# Substitutions in a minibinder directed at a DUF4440 domain protein

The target is a DUF4440 domain-containing protein from Actinomycetes, and the sequence used may represent one domain of it. The site spans exposed strand residues, part of a helix and several loops, including a proline- and glycine-rich stretch near the C-terminus.

Target sequence: MATTEDVLALCRRWVTAELAGDAEQLDRLGADDFTLVGPAGFVLDRAQWLGRFGPQGLSMQRLEWAPDSVRVYGDAAVVVGSQEQEATFAGNRADGRFRVTHTAVRQHGEWRLAAIQFSPLGGPGPFAGAPKREASAR

Starting minibinder, 94 residues: GVEAVFRHAYENPGDKSLVREFFDEVERRAGSNDGIVSREDLENYLAELEDPEDREILRARVEFLRKKAGGDLFSFKQFLFLLSLFAIFRYQNQ

Folding the sequences together gives this model.
């Protein structure tokens, strides 16, 4: 069974759809309760995830994604990888490097994305981690 | 008002000046100068707004931050990003 290849193919179709801003394709790739956890810890539900590409939305100019591992547990799979991107969001650069985890489920014989979670690895964008507070005087 | 600030930023992505002024005013009212605004700072600012429309508009954004942000402290970049995300959802249906 080429189950690992099927899961990687799902992730590569996701890359293509992200680059194209193709919300219709992402809709087909996502499970009903899809959730995205962003690099700064924000959470998008499925509709918000699909809605990222509005008039001033996400425009992905470059997306290089590579899997590090693929693990399959019956009808569930976890892919850990990395992503480097050049992007614009709301008129600002949203470049960055991320550790990315895809969680996939098989439903009716088809693999779908159940969740994607990002952790920042660096870059100039707004995803550099939690803001810090100035230390208290005294 | 408050919607004009956020709508202007959405419609004019190269001009962050009105959102910057808003962020700085909230920071000033909170008595801080570390480049950070908290959700509590926004709630306190919201409570002092006199215009009911401005209150409702800011309240919606504070609720978005409560539900969807990864924390309660925002640099200007994170504030702009998160509220730009809200603006896409808000203004796509105009």
């Amino acid at each position: 069974m080429a189950t690992t290849e099927d899961v990687l193919a799902l992730c590569r179709r996701w890359v293509t759809a992200e680059l194209a801003g193709d919300a219709e394709q992402l809709d087909r790739l996502g499970a009903d309760d899809f959730t995205l956890v962003g690099p700064a810890g924000f959470v998008l539900d499925r509709a918000q995830w699909l809605g990222r590409f509005g008039p001033q939305g996400l425009s992905m100019q470059r997306l290089e994604w590579a899997p590090d591992s693929v693990r399959v547990y019956g009808d569930a799979a976890v892919v850990v990888g990395s992503q480097e991107q050049e992007a614009t969001f709301a008129g600002n650069r949203a470049d960055g490097r991320f550790r990315v985890t895809h969680t996939a489920v098989r439903q009716h014989g088809e693999w779908r994305l159940a969740a994607i979670q990002f952790s920042p690895l660096g870059g100039p964008g707004p995803f550099a981690g939690a803001p810090k507070r100035e230390a208290s005087a005294r | 008002g408050v919607e004009a600030v956020f709508r202007h930023a959405y419609e004019n992505p190269g001009d962050k000046s009105l959102v910057r002024e808003f962020f700085d005013e909230v920071e000033r009212r909170a008595g801080s100068n570390d480049g950070i605004v908290s959700r509590e700072d926004l709630e306190n600012y919201l409570a002092e707004l006199e215009d009911p429309e401005d209150r409702e508009i800011l309240r919606a954004r504070v609720e978005f931050l409560r539900k969807k942000a990864g924390g309660d402290l925002f640099s200007f970049k994170q504030f702009l990003f998160l509220l730009s995300l809200f603006a896409i959802f808000r203004y796509q249906n105009q």

All structures and binding outcomes described here are computed predictions, and none has been measured.

In the starting model, binder helix 5 lies across target Phe42, Phe89, Pro126 and Phe127, while binder Asp34 and Asp41 form salt bridges with target Arg133. Each variant is compared with its parent, the best design up to that point, and its substitutions are carried forward only if it improves on that parent.

## 1. p.Gln92Lys

Following p.Gln92Lys, the complex shows improved predicted binding. In binder helix 5, Gln92 only grazes target Gly51, Gly54 and Pro55, whereas lysine hydrogen-bonds to the backbone of target Gly51 and Phe53. Its long, flexible side chain probably helps by bringing a charged donor within reach of exposed carbonyls. This variant becomes the parent.

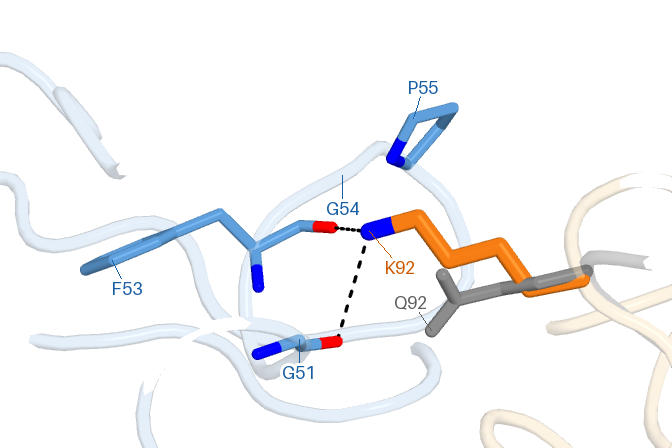
Binder p.Gln92Lys beside target Gly51, Phe53, Gly54 and Pro55, with the old side chain gray, the new one orange and target residues blue. The close-ups each come from a single predicted structure, whose polar contacts are dashed; some don't hold up in repeat predictions, and the text doesn't count them.

## 2. p.Lys16Arg

The p.Lys16Arg substitution is expected to weaken binding. Lys16, in binder helix 2, hydrogen-bonds to the backbone of target Ala90. Arginine instead rests against target Asn92 and hydrogen-bonds to it. Because the charge is conserved, the loss suggests that the compact amine of lysine fits this loop better than a broad guanidinium group. Lys16 is retained.

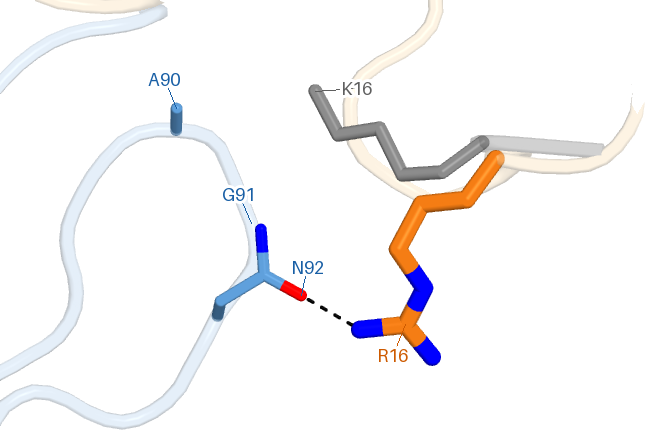
Binder p.Lys16Arg near target Ala90, Gly91 and Asn92.

## 3. p.Leu73Phe/p.Ser84Ala

Judged against the parent, the p.Leu73Phe/p.Ser84Ala variant has a much looser predicted hold on the target. In the parent, binder loop residue Leu73 touches target Arg133, and Ser84 in helix 5 touches target Phe89. The variant cannot be placed reliably, so its contacts are unknown. Either the added ring or the lost hydroxyl could be responsible, and neither substitution is kept.

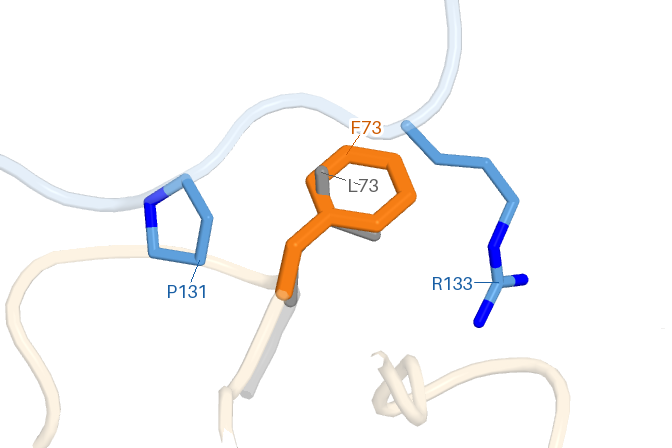
Binder p.Leu73Phe near target Pro131 and Arg133.

## 4. p.Leu82Ala

When placed in the parent, p.Leu82Ala shifts predicted binding unfavorably. Leu82 in binder helix 5 lies against target Phe42. Alanine still reaches that ring, and binder Ala69 now touches it too, but a methyl group presumably buries less aromatic surface than the leucine side chain. Leu82 stays.

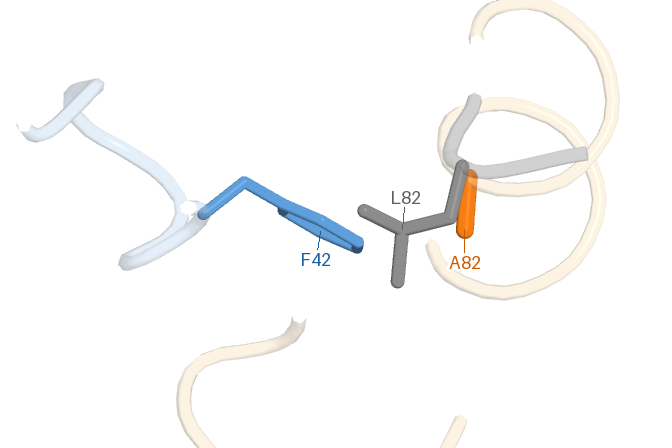
Binder p.Leu82Ala beside target Phe42.

## 5. p.Gln78Ser/p.Phe89Met

Following p.Gln78Ser/p.Phe89Met, the modelled complex shows impaired binding. Both positions belong to binder helix 5. Gln78 contacts target Phe127 and Pro131, while the shorter serine only brushes Pro131. Met89 preserves the contact that binder Phe89 makes with target Gln48 and adds one with target Gly51. Reduced reach at position 78 is a plausible cause, but the pair does not separate the two effects and is discarded.

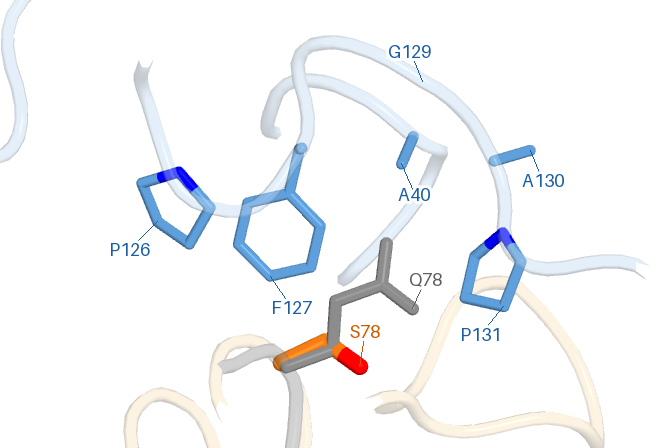
Binder p.Gln78Ser near target Pro126, Phe127, Gly129 and Pro131.

## 6. p.Lys68Ile/p.Phe81Ser

The combination p.Lys68Ile/p.Phe81Ser is expected to weaken binding sharply. Lys68, in binder helix 4, forms a backbone hydrogen bond with target Val43, a salt bridge with target Asp45 and a hydrogen bond with target Gln48. Binder Phe81, in helix 5, sits among target Phe42, Phe89 and Phe127. No dependable binding mode emerges for the variant. Isoleucine cannot make the polar side-chain bonds and serine cannot replace the ring, so either may contribute. The parent stands.

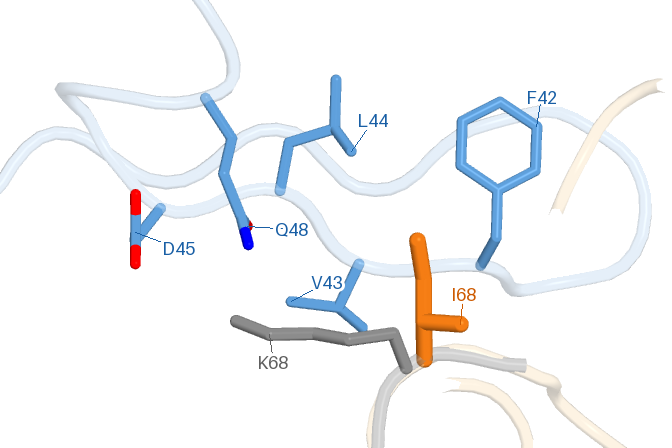
Binder p.Lys68Ile, overlaid on the parent's pose, near target Val43, Asp45 and Gln48.

## 7. p.Gln78Asn

Relative to the parent, the p.Gln78Asn variant is predicted to hold the target more loosely. Asparagine keeps the amide but is one methylene shorter, and it retains the contact with target Pro131 while losing that with target Phe127. As with serine in variant 5, the side chain may be too short to fit snugly against this loop. Gln78 is retained.

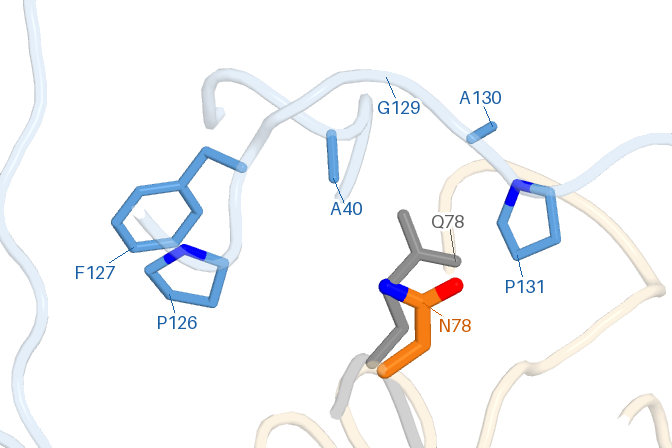
Binder p.Gln78Asn near target Pro126, Phe127, Gly129 and Pro131.

## 8. p.Leu82Pro

Introduced into the parent, p.Leu82Pro causes a large unfavorable shift in computed binding. The parent's Leu82 covers target Phe42, but the position of the proline variant on the target is uncertain. Proline lacks a backbone amide hydrogen and probably distorts binder helix 5, which would explain why it costs more than alanine does. It is not adopted.

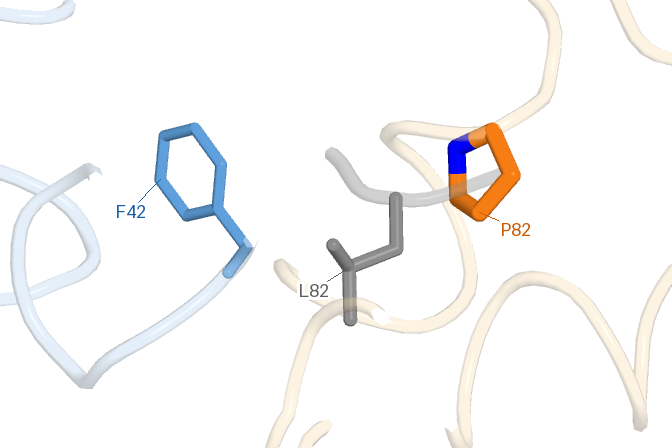
Binder p.Leu82Pro, overlaid on the parent's pose, beside target Phe42.

## 9. p.Phe81Val

Following p.Phe81Val, predicted binding is severely impaired. Binder Phe81 bridges target Phe42, Phe89 and Phe127, and with valine the complex has no well-defined arrangement. This single substitution indicates that hydrophobicity alone is insufficient here. Valine is probably too small to span the rings, and its β-branch is less suited to a helix. Phe81 stays.

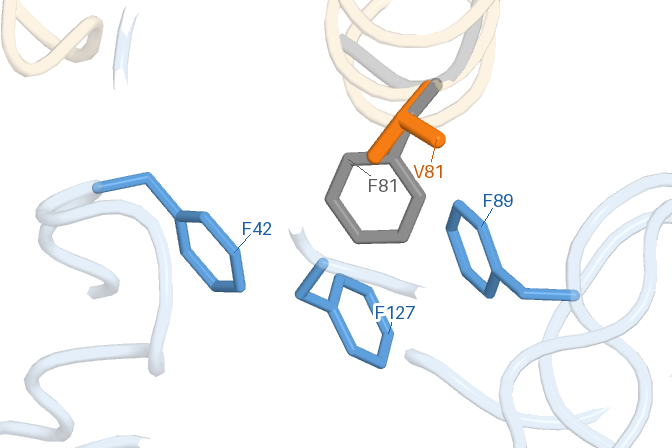
Binder p.Phe81Val among target Phe42, Phe89 and Phe127.

## 10. p.Lys16Tyr

The p.Lys16Tyr substitution is expected to weaken binding greatly. It removes the amine that bonds to the backbone of target Ala90, and the variant cannot be docked with confidence. Together with the arginine result, this suggests that binder position 16 favors a slender, charged donor and accommodates a rigid, neutral ring poorly. The parent is unchanged.

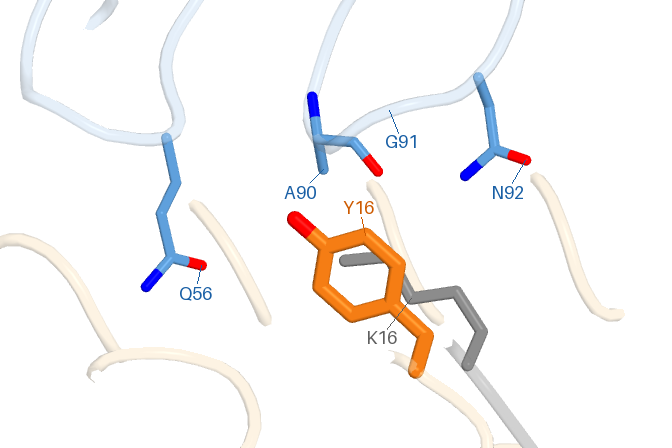
Binder p.Lys16Tyr near target Gln56, Ala90, Gly91 and Asn92.

## 11. p.Ile88Ala

Compared with the parent, the p.Ile88Ala variant has a far looser predicted grip. Ile88 in binder helix 5 nestles against target Gln56 and Phe89, whereas the alanine variant yields no trustworthy complex. Alanine is well suited to helices, so the likelier explanation is the loss of nonpolar bulk between these target residues. The substitution is dropped.

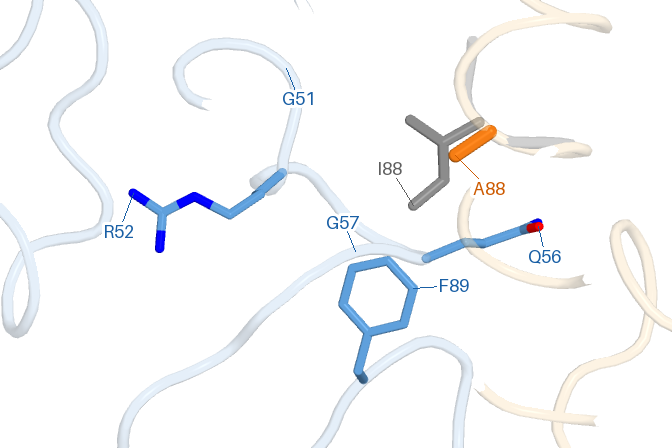
Binder p.Ile88Ala near target Arg52, Gln56, Gly57 and Phe89.

## 12. p.Lys92His

Placed in the parent, p.Lys92His moves predicted binding in an unfavorable direction. Histidine leans on target Pro55 but gives up the hydrogen bonds from lysine to the backbone of target Gly51 and Phe53. Binder Ile88 also loses contact with target Gln56. Like the original glutamine, histidine is shorter than lysine and largely uncharged, which supports a role for reach and charge. Lys92 is retained.

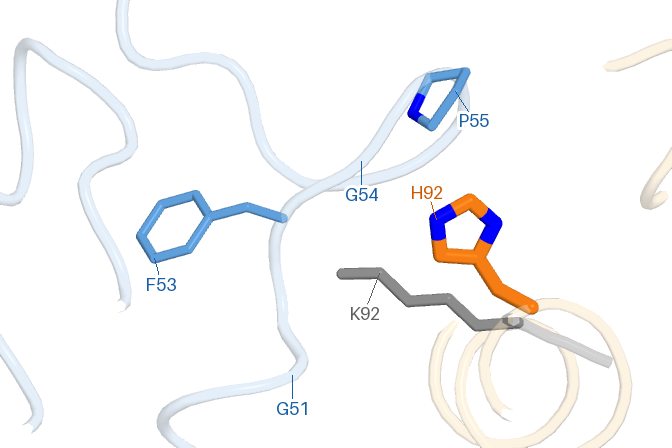
Binder p.Lys92His beside target Gly51, Phe53, Gly54 and Pro55.

## 13. p.Phe74Lys

Following p.Phe74Lys, the modelled complex shows greatly impaired binding. Phe74, in a binder loop, has only marginal contact with target Pro131, yet the lysine variant has no reliable placement. The interface contacts do not explain so large a loss. The ring may instead support the binder's own fold just ahead of helix 5. Phe74 stays.

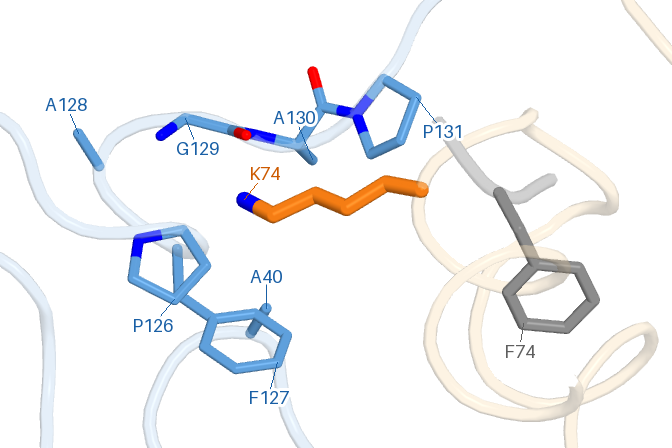
Binder p.Phe74Lys, overlaid on the parent's pose, near the target loop from Pro126 to Pro131.

## 14. p.Phe81Ile/p.Leu85Met

The pair p.Phe81Ile/p.Leu85Met is expected to weaken binding substantially. In the parent, binder Phe81 occupies the target's aromatic cluster, and Leu85, one helical turn away, contacts target Leu44 and Phe89. The variant's binding mode is unresolved. Loss of the ring could be sufficient, given the valine result, but the effect of methionine is not isolated. Neither substitution is carried forward.

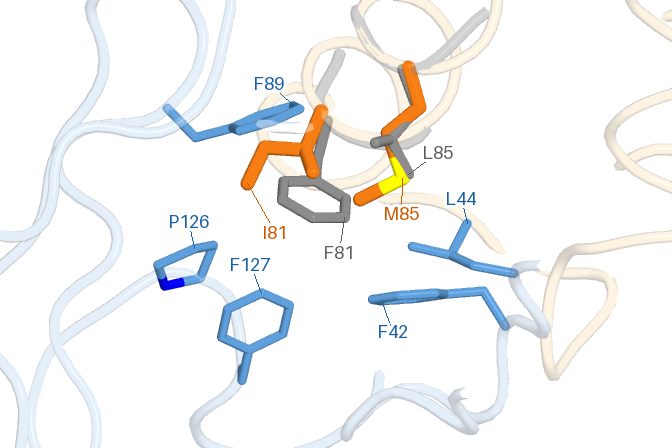
Binder p.Phe81Ile/p.Leu85Met near target Phe42, Leu44, Phe89 and Phe127.

## 15. p.Lys77Glu

Judged against the parent, the p.Lys77Glu variant has a firmer predicted hold. Lys77 in binder helix 5 touches target Pro126, and glutamate touches both Gly125 and Pro126. No new salt bridge with the target appears, so the contacts explain little of the gain. A negative charge early in the helix may stabilize it. Binder Gln78 also loses contact with target Phe127, as it does in several weaker variants, so that contact alone does not decide the outcome. This variant becomes the parent.

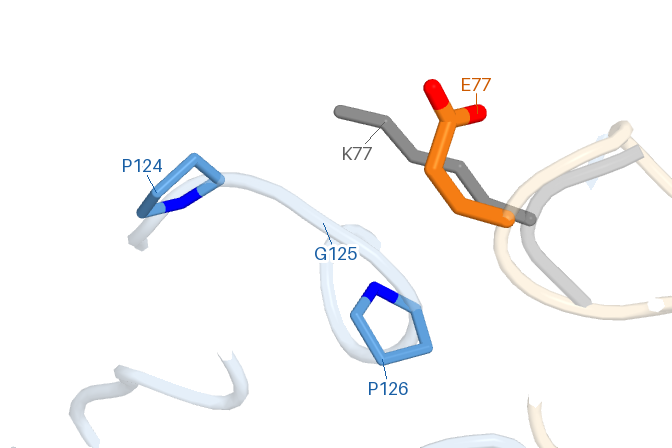
Binder p.Lys77Glu beside target Pro124, Gly125 and Pro126.

## 16. p.Ser32Val

When placed in the parent, p.Ser32Val leaves predicted binding about where it was. Ser32, in a binder loop, skims target Arg133, and valine makes fuller contact with it. Elsewhere, binder Leu85 loses contact with target Leu44. Extra nonpolar surface beside this arginine appears to offer little net benefit, and the parent stands.

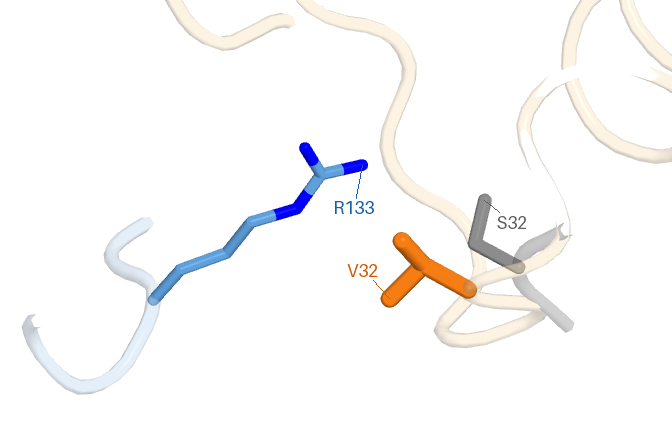
Binder p.Ser32Val beside target Arg133.

## 17. p.Ser32Val/p.Ile88Leu

Following p.Ser32Val/p.Ile88Leu, the complex shows improved predicted binding. Val32, like the serine it replaces, only brushes target Arg133. Position 88 exchanges contact with target Phe89 for contacts with target Arg52 and Gly57, while keeping Gln56. Binder Phe89 gains contact with target Leu44, and binder Lys68 loses its salt bridge to target Asp45.

Since p.Ser32Val alone is neutral in the same parent, the gain most likely comes from leucine, although a joint effect is possible. Leucine keeps the bulk that alanine lacks but branches farther from the backbone than isoleucine, which may fit this target loop better. Both substitutions enter the new parent.

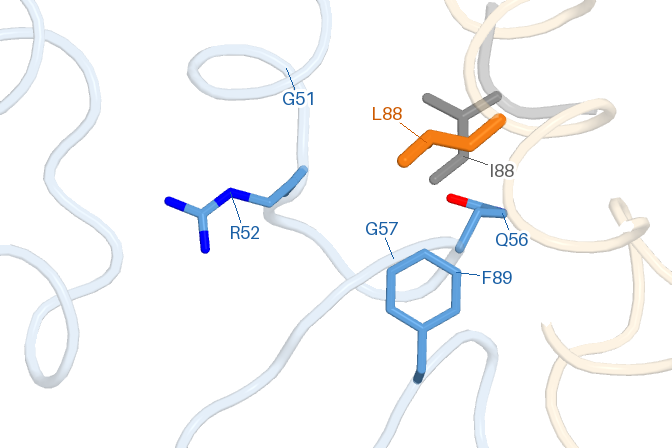
Binder p.Ile88Leu near target Arg52, Gln56, Gly57 and Phe89.

## 18. p.Gly71Met

The p.Gly71Met substitution is expected to leave binding essentially as is. Gly71, in a binder loop, has no persistent contact with the target, whereas methionine reaches target Ala40 and Ala130. These contacts with small side chains may bury too little surface to repay the cost of ordering a flexible methionine. Gly71 is retained.

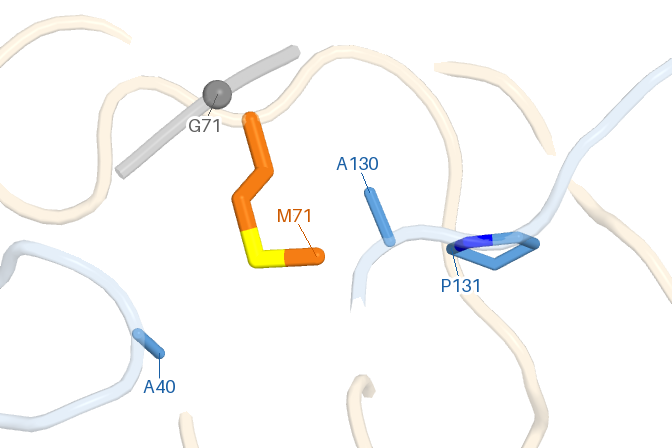
Binder p.Gly71Met near target Ala40, Ala130 and Pro131.

## 19. p.Lys68Arg/p.Gly71Met

Against the parent, the predicted hold of the p.Lys68Arg/p.Gly71Met variant is neither clearly firmer nor looser. Binder Lys68 hydrogen-bonds to target Gln48 and, backbone to backbone, to target Val43. Arginine loses these bonds and forms a backbone hydrogen bond with target Phe42, while Met71 only grazes target Ala40 and Pro131. With methionine neutral on its own, this edge of the interface appears to tolerate either basic residue. The parent is kept.

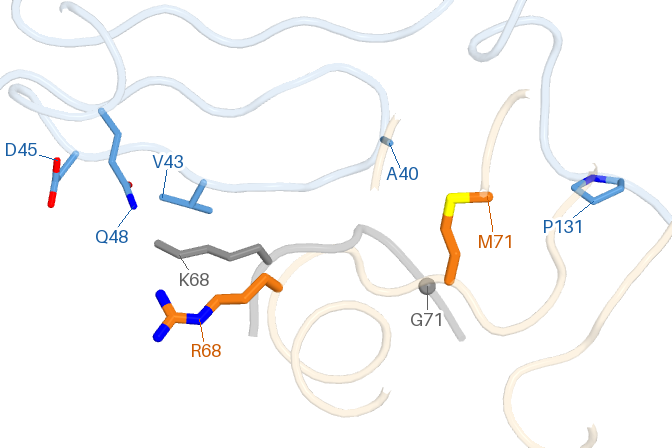
Binder p.Lys68Arg/p.Gly71Met near target Ala40, Val43, Asp45, Gln48 and Pro131.

## The final design and what the target favors

The best design overall is variant 17, which carries p.Ser32Val/p.Lys77Glu/p.Ile88Leu/p.Gln92Lys. Its predicted binding is far better than that of the starting design, and its interface is modelled with confidence.

Final sequence: GVEAVFRHAYENPGDKSLVREFFDEVERRAGVNDGIVSREDLENYLAELEDPEDREILRARVEFLRKKAGGDLFSFEQFLFLLSLFALFRYKNQ

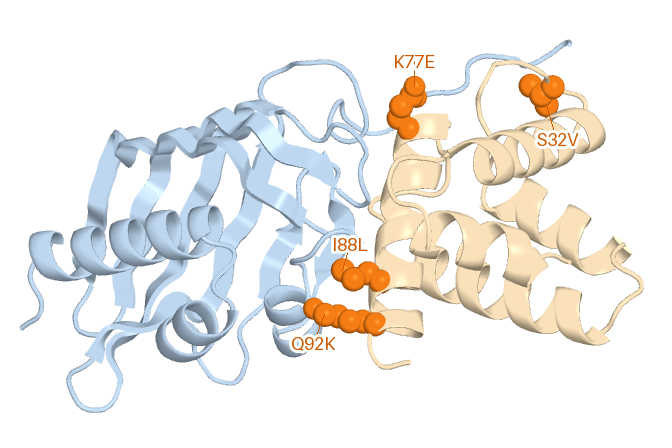
The final complex, with the target pale blue, the binder pale orange and side chains that differ from the start shown as orange spheres.

The predictions favor an intact binder helix 5 that presents large nonpolar side chains to the target. Binder Phe81 supplies an aromatic ring to target Phe42, Phe89, Pro126 and Phe127, flanked by Leu82 and Leu85. Position 88 needs aliphatic bulk, apparently best provided by leucine against target Arg52, Gln56 and Gly57.

Around this core, lysine is preferred at binder positions 16 and 92, probably as a donor to the target backbone, along with glutamate at 77 and glutamine at 78. Binder Asp34 and Asp41 pair with target Arg133 in both the starting and final models, although neither is tested by substitution. Added contacts at binder positions 32 and 71 bring no clear predicted benefit on their own.

The predictions argue against shrinking binder residues 78, 81, 82 or 88, placing proline in the middle of helix 5, and replacing either preferred lysine with a ring. They also favor keeping binder Phe74, which appears to matter despite its slight contact with the target.